Biochemist: The target is a lipoprotein from Gammaproteobacteria: MERRAFTSLLCLMLLGFQAQASSTYRCNSRLVSLEATTTEVRSKCGEPASSSLVGYKEVIDDYGYRQEVAVEEWIYGPNHGMLHFLRFEGSRLRGIRSRRGN

The starting nanobody, numbered sequentially along the chain, is: QVQLVESGGGLVQAGGSLRLSCGASGTIYMILLMGWYRQASGKQRELVASILSNGSTDYADSVKGRFTISRDNAKNTVYLQMNSLKPEDTAVYYCKALDVYRMDVDPYWGQGTQVTVSS

This is the structural model for those sequences.
């Protein structure tokens, strides 16, 4: 009595995950774009609701050596029900994702 | 799953005070926001006060100066100190929390606690 092993996990799609990628983030009348520094973002948008170290990323420096930079995630909002996740690598904004917080 | 349990509601005379509490339990990652909403009979639920994990607060204009929200992040508990209560504050008060893990955002609501302010 040998049945094929069915991996039923294949159909568990992450329905309801609604993150939206962006190259800019608007905070009030100010705009920040990818490559903005943490200093620029704080100056324009204020303190985030949460900031945390989420990991490290290996990069190659100007001399060809492997270095690690901190990866931080800042959360802004809720703004009109939206949360904005800003990912920084070595103090530079590398990703902006937005999703509904309610 | 996160469960929210409100307490501290009741009947109070106008001008009196109440302190609401709401504790979060269950599988908690990072509660970004905790807050209080209220719904008077026949009306829509409205924000009363909210507080972010960094301590930043937001208040409805109708309660500024009378209500104070605070939270204890270690206990995942939010409090609402309600002073100078008015009959217009009569409503069911609901606790809300936003739990965040990576980019997953999960809102949770309590069952509500009744606040009745008599003249």
């Amino acid at each position: 009595m040998e049945r094929r092993a069915f991996t039923s996990l294949l159909c568990l799609m992450l329905l309801g995950f609604q993150a939206q990628a962006s190259s800019t983030y608007r905070c009030n009348s100010r705009l920040v774009s990818l490559e903005a520094t943490t200093t620029e973002v704080r100056s324009k948008c204020g303190e985030p609701a949460s900031s945390s170290l989420v990991g490290y990323k290996e990069v190659i420096d100007d001399y060809g050596y492997r270095q690690e930079v901190a990866v931080e995630e800042w959360i802004y909002g809720p703004n009109h029900g939206m949360l904005h996740f800003l990912r920084f690598e070595g103090s530079r904004l590398r990703g902006i994702r937005s999703r509904r917080g309610n | 799953q996160v469960q929210l349990v409100e307490s501290g509601g009741g009947l109070v005379q106008a001008g009196g005070s109440l302190r609401l509490s709401c504790g979060a339990s269950g599988t908690i990652y990072m509660i970004l926001l905790m807050g209080w909403y209220r719904q008077a009979s026949g009306k829509q639920r409205e924000l009363v006060a909210s507080i972010l994990s960094n301590g930043s607060t937001d208040y409805a204009d109708s309660v500024k100066g009378r209500f104070t929200i605070s939270r204890d992040n270690a206990k995942n508990t939010v409090y609402l100190q309600m002073n100078s209560l008015k009959p217009e504050d009569t409503a069911v008060y609901y606790c809300k929390a936003l739990d965040v893990y990576r980019m997953d955002v999960d809102p949770y609501w309590g069952q509500g606690t009744q606040v009745t302010v008599s003249s």

Structural biologist: All structures and binding effects here come from computer models, not measurements.

Biochemist: What does Met103→Glu in CDR3 do?

Structural biologist: Predicted affinity increases, and this mutant becomes the current lead. Methionine lies against the target's Phe85 and Arg97; glutamate gives up those contacts but keeps the backbone hydrogen bond to Arg99. The nanobody shifts, so that its Tyr101 hydrogen-bonds to the target's Glu73 and its Asn54 pairs backbones with the target's Ala49. Those bonds may outweigh the lost packing.

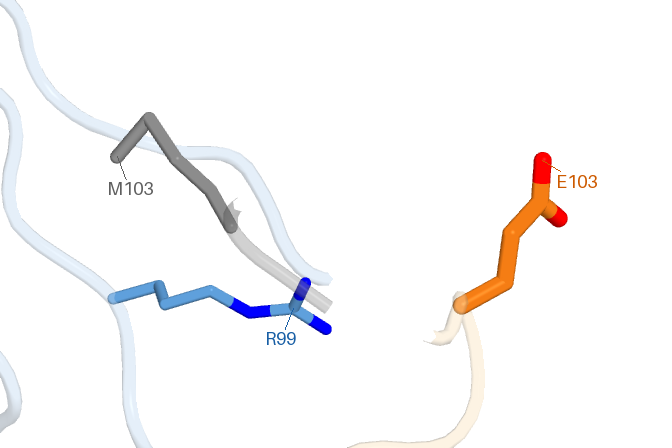
Met103→Glu beside the target's Arg99, with the old side chain gray, the new one orange and target residues blue. The close-ups each come from a single predicted structure, whose polar contacts are dashed; the discussion ignores those that don't recur across predictions.

Biochemist: And Val100→Ile + Tyr101→Arg + Val105→Ile, all in CDR3?

Structural biologist: Together they are predicted to destabilize the complex. In a shifted pose, both isoleucines reach the target's Phe85, but Arg101 finds no steady partner, whereas tyrosine touched the target's Glu73, Ile75 and Phe85. Two backbone hydrogen bonds also go. Losing the ring could matter, though the three effects can't be separated.

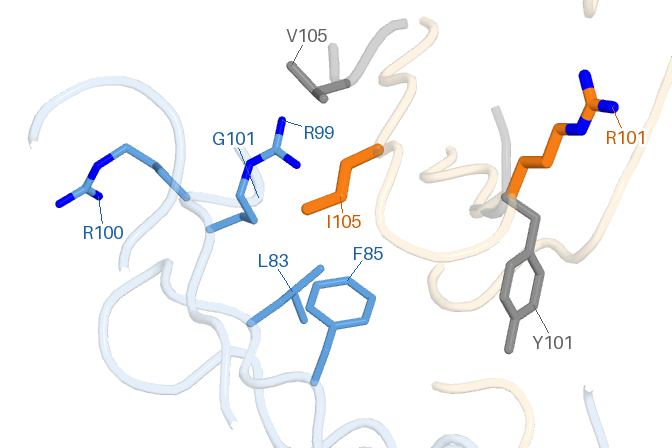
Val105→Ile and Tyr101→Arg, with the target's Leu83, Phe85 and Arg99.

Biochemist: What about Leu32→Val in CDR1?

Structural biologist: Predicted affinity decreases sharply. Leucine rests on the target's Ala49 and Ile75, and with valine the nanobody has no reliable placement. The shorter side chain may fall short of that hydrophobic patch.

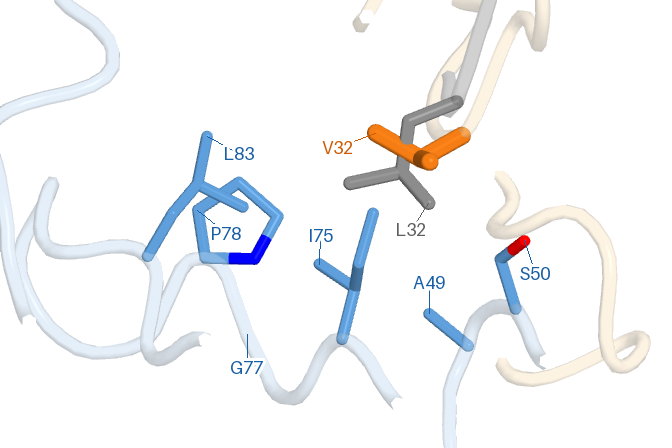
Leu32→Val near the target's Ala49, Ile75 and Leu83.

Biochemist: How does Leu32→Arg + Ser53→Ala + Leu98→Phe fare?

Structural biologist: It is predicted to destabilize the complex greatly, leaving the binding mode uncertain. It brings charge to that hydrophobic patch, removes the CDR2 serine's hydrogen bond to the target's Ala49 backbone, and enlarges a CDR3 residue lying against the target's Leu83 and Gly101. Any of these could contribute.

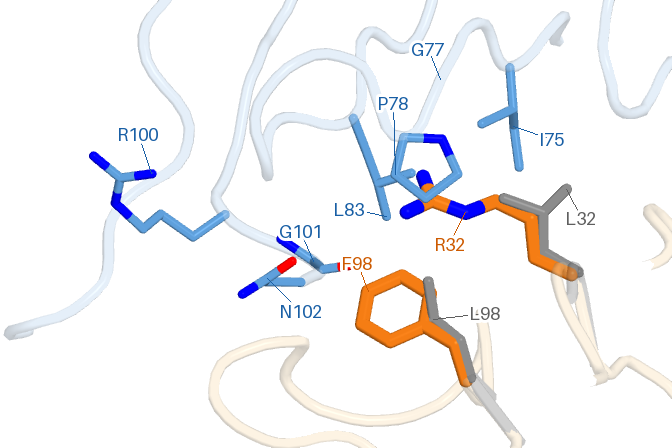
Leu32→Arg and Leu98→Phe, with the target's Ile75, Leu83 and Gly101.

Biochemist: Asn54→Ser, in CDR2?

Structural biologist: There is a large decrease in predicted affinity. Asparagine hydrogen-bonds to the target's Pro48 backbone and sits against Ala49. Serine may be too short to do the same, but the pose is too uncertain to tell.

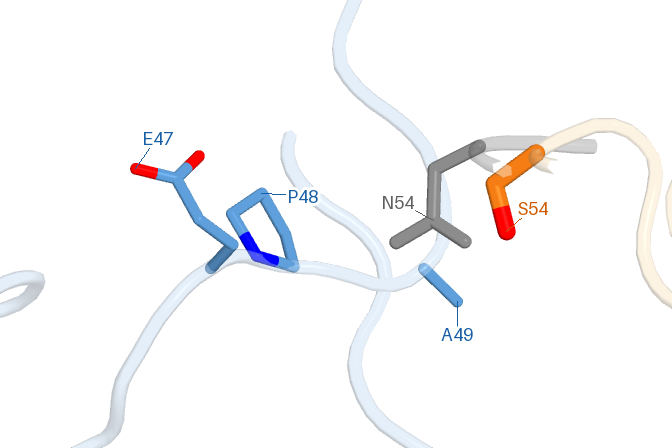
Asn54→Ser beside the target's Pro48 and Ala49.

Biochemist: What happens with Ser53→Pro + Glu103→Asp + Asp104→Glu?

Structural biologist: The complex is predicted to be much less stable, and no dependable pose emerges. Proline removes the serine hydroxyl and constrains CDR2, while the two acid swaps change side-chain lengths next to the target's Arg99. I can't single one out.

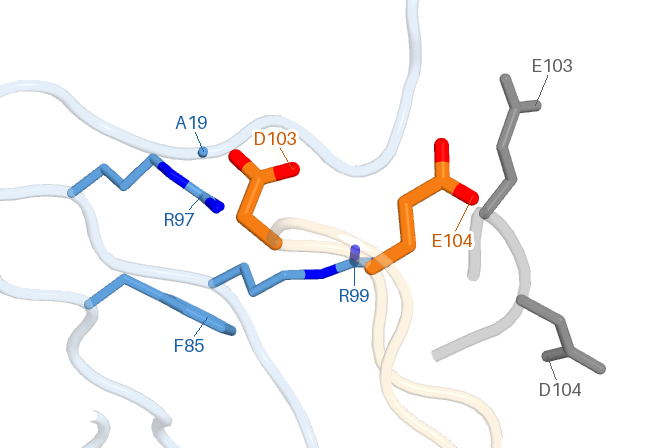
Glu103→Asp and Asp104→Glu, with the target's Phe85, Arg97 and Arg99.

Biochemist: And Leu98→Phe by itself?

Structural biologist: That alone decreases predicted affinity steeply. Leucine fits against the target's Leu83 and Gly101, while the mutant has no clear docking position. A rigid ring may be too bulky there.

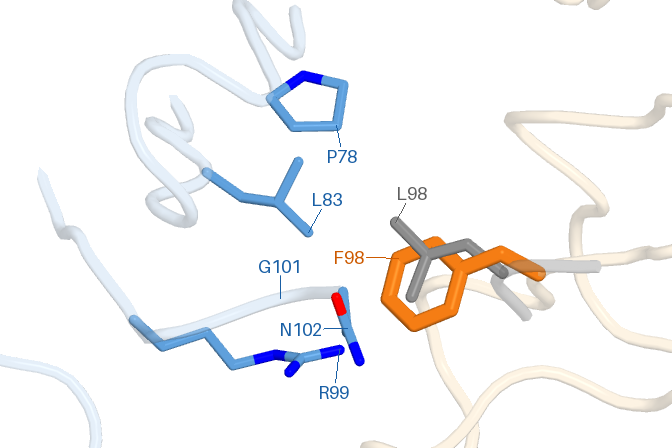
Leu98→Phe near the target's Leu83 and Gly101.

Biochemist: What does Met30→Pro do in CDR1?

Structural biologist: It is predicted to destabilize the complex severely. Methionine only grazes the target's Ser50 and Ile75, so lost contacts hardly explain the uncertain pose. Proline may distort the loop.

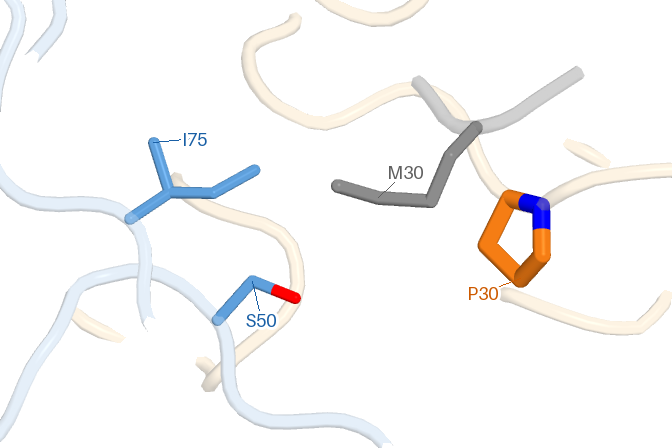
Met30→Pro with the target's Ser50 and Ile75.

Biochemist: How about Leu52→Phe in CDR2?

Structural biologist: Predicted affinity decreases a great deal. Leucine touches the target's Ala49, and phenylalanine leaves the placement unresolved, perhaps because it crowds a close approach.

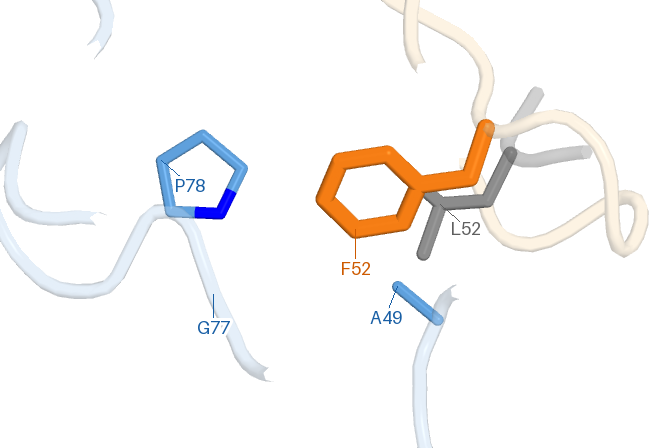
Leu52→Phe near the target's Ala49, Gly77 and Pro78.

Biochemist: Val105→Asp, in CDR3?

Structural biologist: The mutation is predicted to destabilize the complex. Valine leans on the target's Arg100, whereas aspartate merely brushes Arg99 and Asn102. The nanobody's Arg102 and Glu103 both lose their backbone hydrogen bonds to the target's Arg99. An acid near arginines looks attractive, but no salt bridge appears.

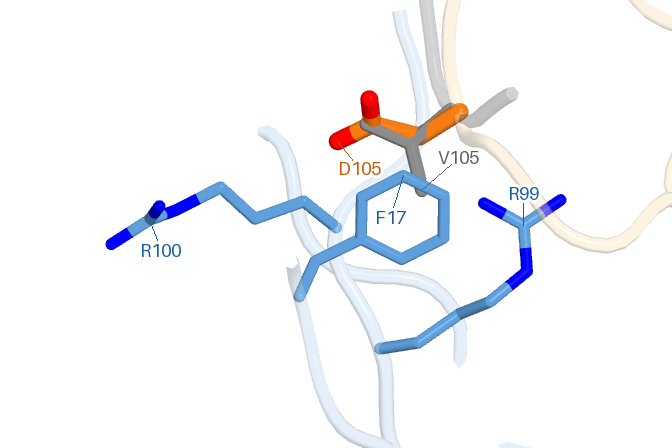
Val105→Asp with the target's Arg99 and Arg100.

Biochemist: What about Glu103→Ser?

Structural biologist: A large decrease in predicted affinity follows, with no trustworthy pose. Glutamate's bond to the target's Arg99 uses the backbone, which serine also has, so contacts don't explain this. Methionine and glutamate both support a defined pose, hinting that length helps.

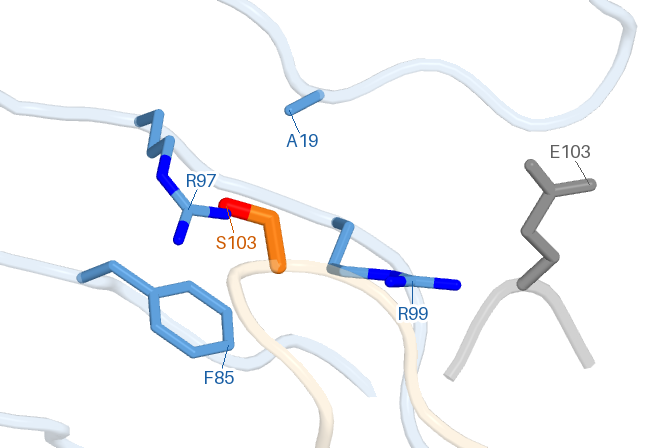
Glu103→Ser near the target's Phe85, Arg97 and Arg99.

Biochemist: And Leu33→Thr in CDR1?

Structural biologist: It is predicted to destabilize the complex strongly. Leucine covers the target's Pro78, and the mutant's placement is unreliable. Smaller, more polar threonine probably covers that ring poorly.

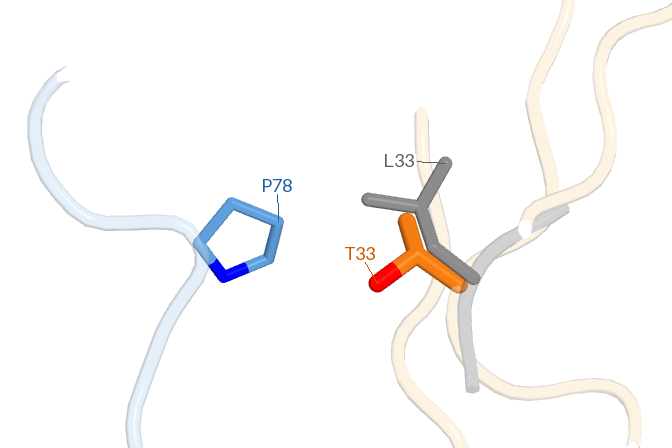
Leu33→Thr beside the target's Pro78.

Biochemist: What does Ser53→Leu do?

Structural biologist: Predicted affinity increases, making this the current lead, with Glu103 retained. Serine's hydrogen bond to the target's Ala49 backbone disappears, and leucine only skims Ala49 and Ser50. That bond is evidently dispensable, but the contacts don't account for the gain.

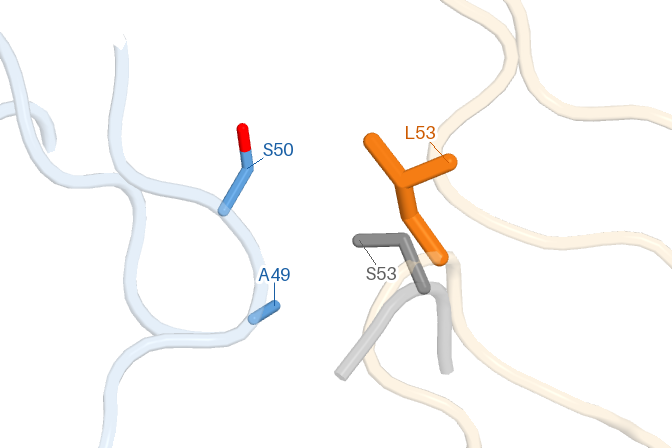
Ser53→Leu beside the target's Ala49 and Ser50.

Biochemist: How does Leu52→Met + Tyr101→Arg + Glu103→Asp compare with that lead?

Structural biologist: Its predicted affinity is far lower. The pose shifts, and residue 52 moves from the target's Ala49 to Pro78. Asp103 forms a salt bridge with the target's Arg97 but loses the backbone bond to Arg99, and Arg101 again replaces tyrosine's contacts with nothing steady. One new salt bridge apparently can't compensate.

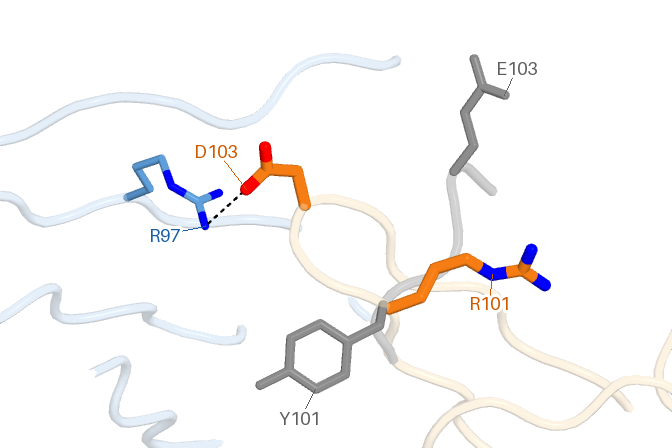
Glu103→Asp and Tyr101→Arg, with the target's Arg97.

Biochemist: And Met30→Pro on this lead?

Structural biologist: Again it is predicted to destabilize the complex greatly, with no settled pose. Methionine makes only glancing contact with the target's Ser50, Ser52 and Ile75, so a backbone effect remains plausible.

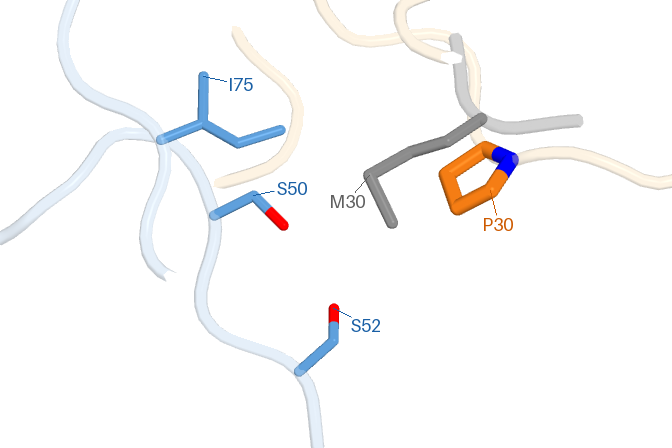
Met30→Pro with the target's Ser50, Ser52 and Ile75.

Biochemist: What about Leu33→Ile + Asn54→Trp + Leu98→Ile?

Structural biologist: Predicted affinity decreases sharply. Trp54 spreads over the target's Ala49, Ser50, Ile75 and Leu83, but asparagine's hydrogen bonds vanish and the nanobody's Leu32 loses its hold on that patch. Ile33 leaves the target's Pro78, and Ile98 leaves its Leu83. The large ring may displace existing contacts, though either isoleucine could share responsibility.

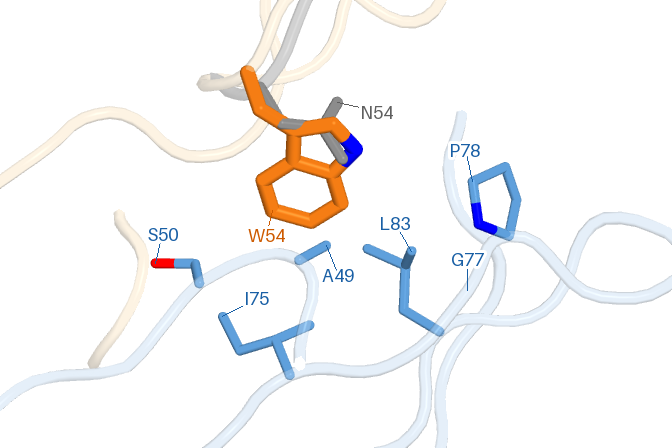
Asn54→Trp with the target's Ala49, Ser50, Ile75 and Leu83.

Biochemist: And Leu32→Tyr + Asp104→Lys + Pro107→Val?

Structural biologist: This mutant is predicted to stabilize the complex and becomes the current lead. Tyr32 keeps leucine's contacts with the target's Ala49 and Ile75, adds Ser50, Gly77 and Leu83, and hydrogen-bonds to the Gly77 backbone. In CDR3, Lys104 has no steady partner where aspartate grazed the target's Arg99, and residue 107 moves from the target's Asn102 to Gly101. As the pose shifts, the nanobody's Asn54 loses its hydrogen bonds and its Glu103 nears the target's like-charged Glu73. Tyrosine is the likeliest contributor, but no mutant isolates it.

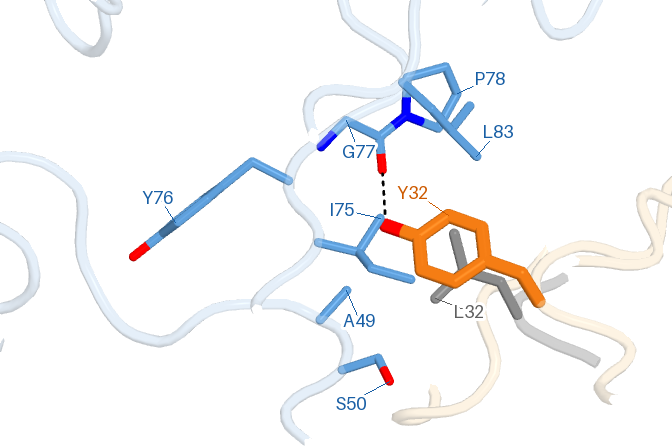
Leu32→Tyr with the target's Ala49, Ile75, Gly77 and Leu83.

Biochemist: Which design is best overall?

Structural biologist: That one, combining Leu32→Tyr + Ser53→Leu + Met103→Glu + Asp104→Lys + Pro107→Val. Its interface is confidently modelled, and its predicted affinity is far above the starting nanobody's: QVQLVESGGGLVQAGGSLRLSCGASGTIYMIYLMGWYRQASGKQRELVASILLNGSTDYADSVKGRFTISRDNAKNTVYLQMNSLKPEDTAVYYCKALDVYREKVDVYWGQGTQVTVSS

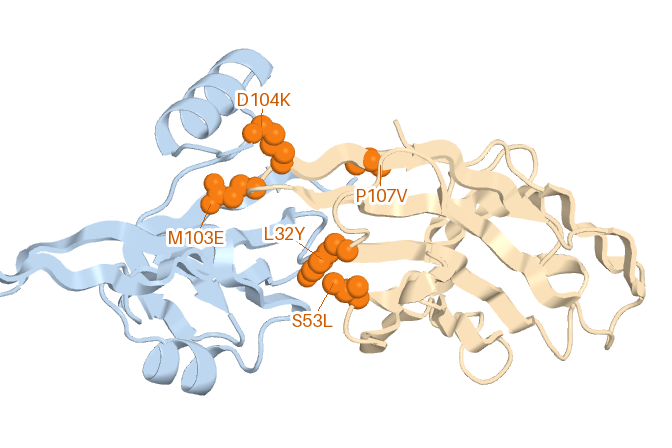
The whole final complex, with the target pale blue, the nanobody pale orange and side chains that differ from the start as orange spheres.

Biochemist: So what does this target want from a binder?

Structural biologist: The predictions favor hydrophobic coverage of its strands and neighboring loops, secured by hydrogen bonds to backbone atoms. On the nanobody, that means a large residue at 32, tyrosine in the best design, over the target's Ala49, Ile75 and Leu83. Leucines at 33 and 98 cover the target's Pro78 and Leu83 respectively, and valines at 100 and 105 meet its Phe85. The nanobody's Glu103 and Lys96 hydrogen-bond to the target's Arg99 and Gly101, while CDR2 does best with Leu52, Leu53 and Asn54.

The predictions argue against shortening nanobody residues 32, 33, 54 or 103, and against proline at 30, phenylalanine at 52 or 98, and aspartate at 105. Arginine at 101 also looks unfavorable, though it appears only alongside other mutations.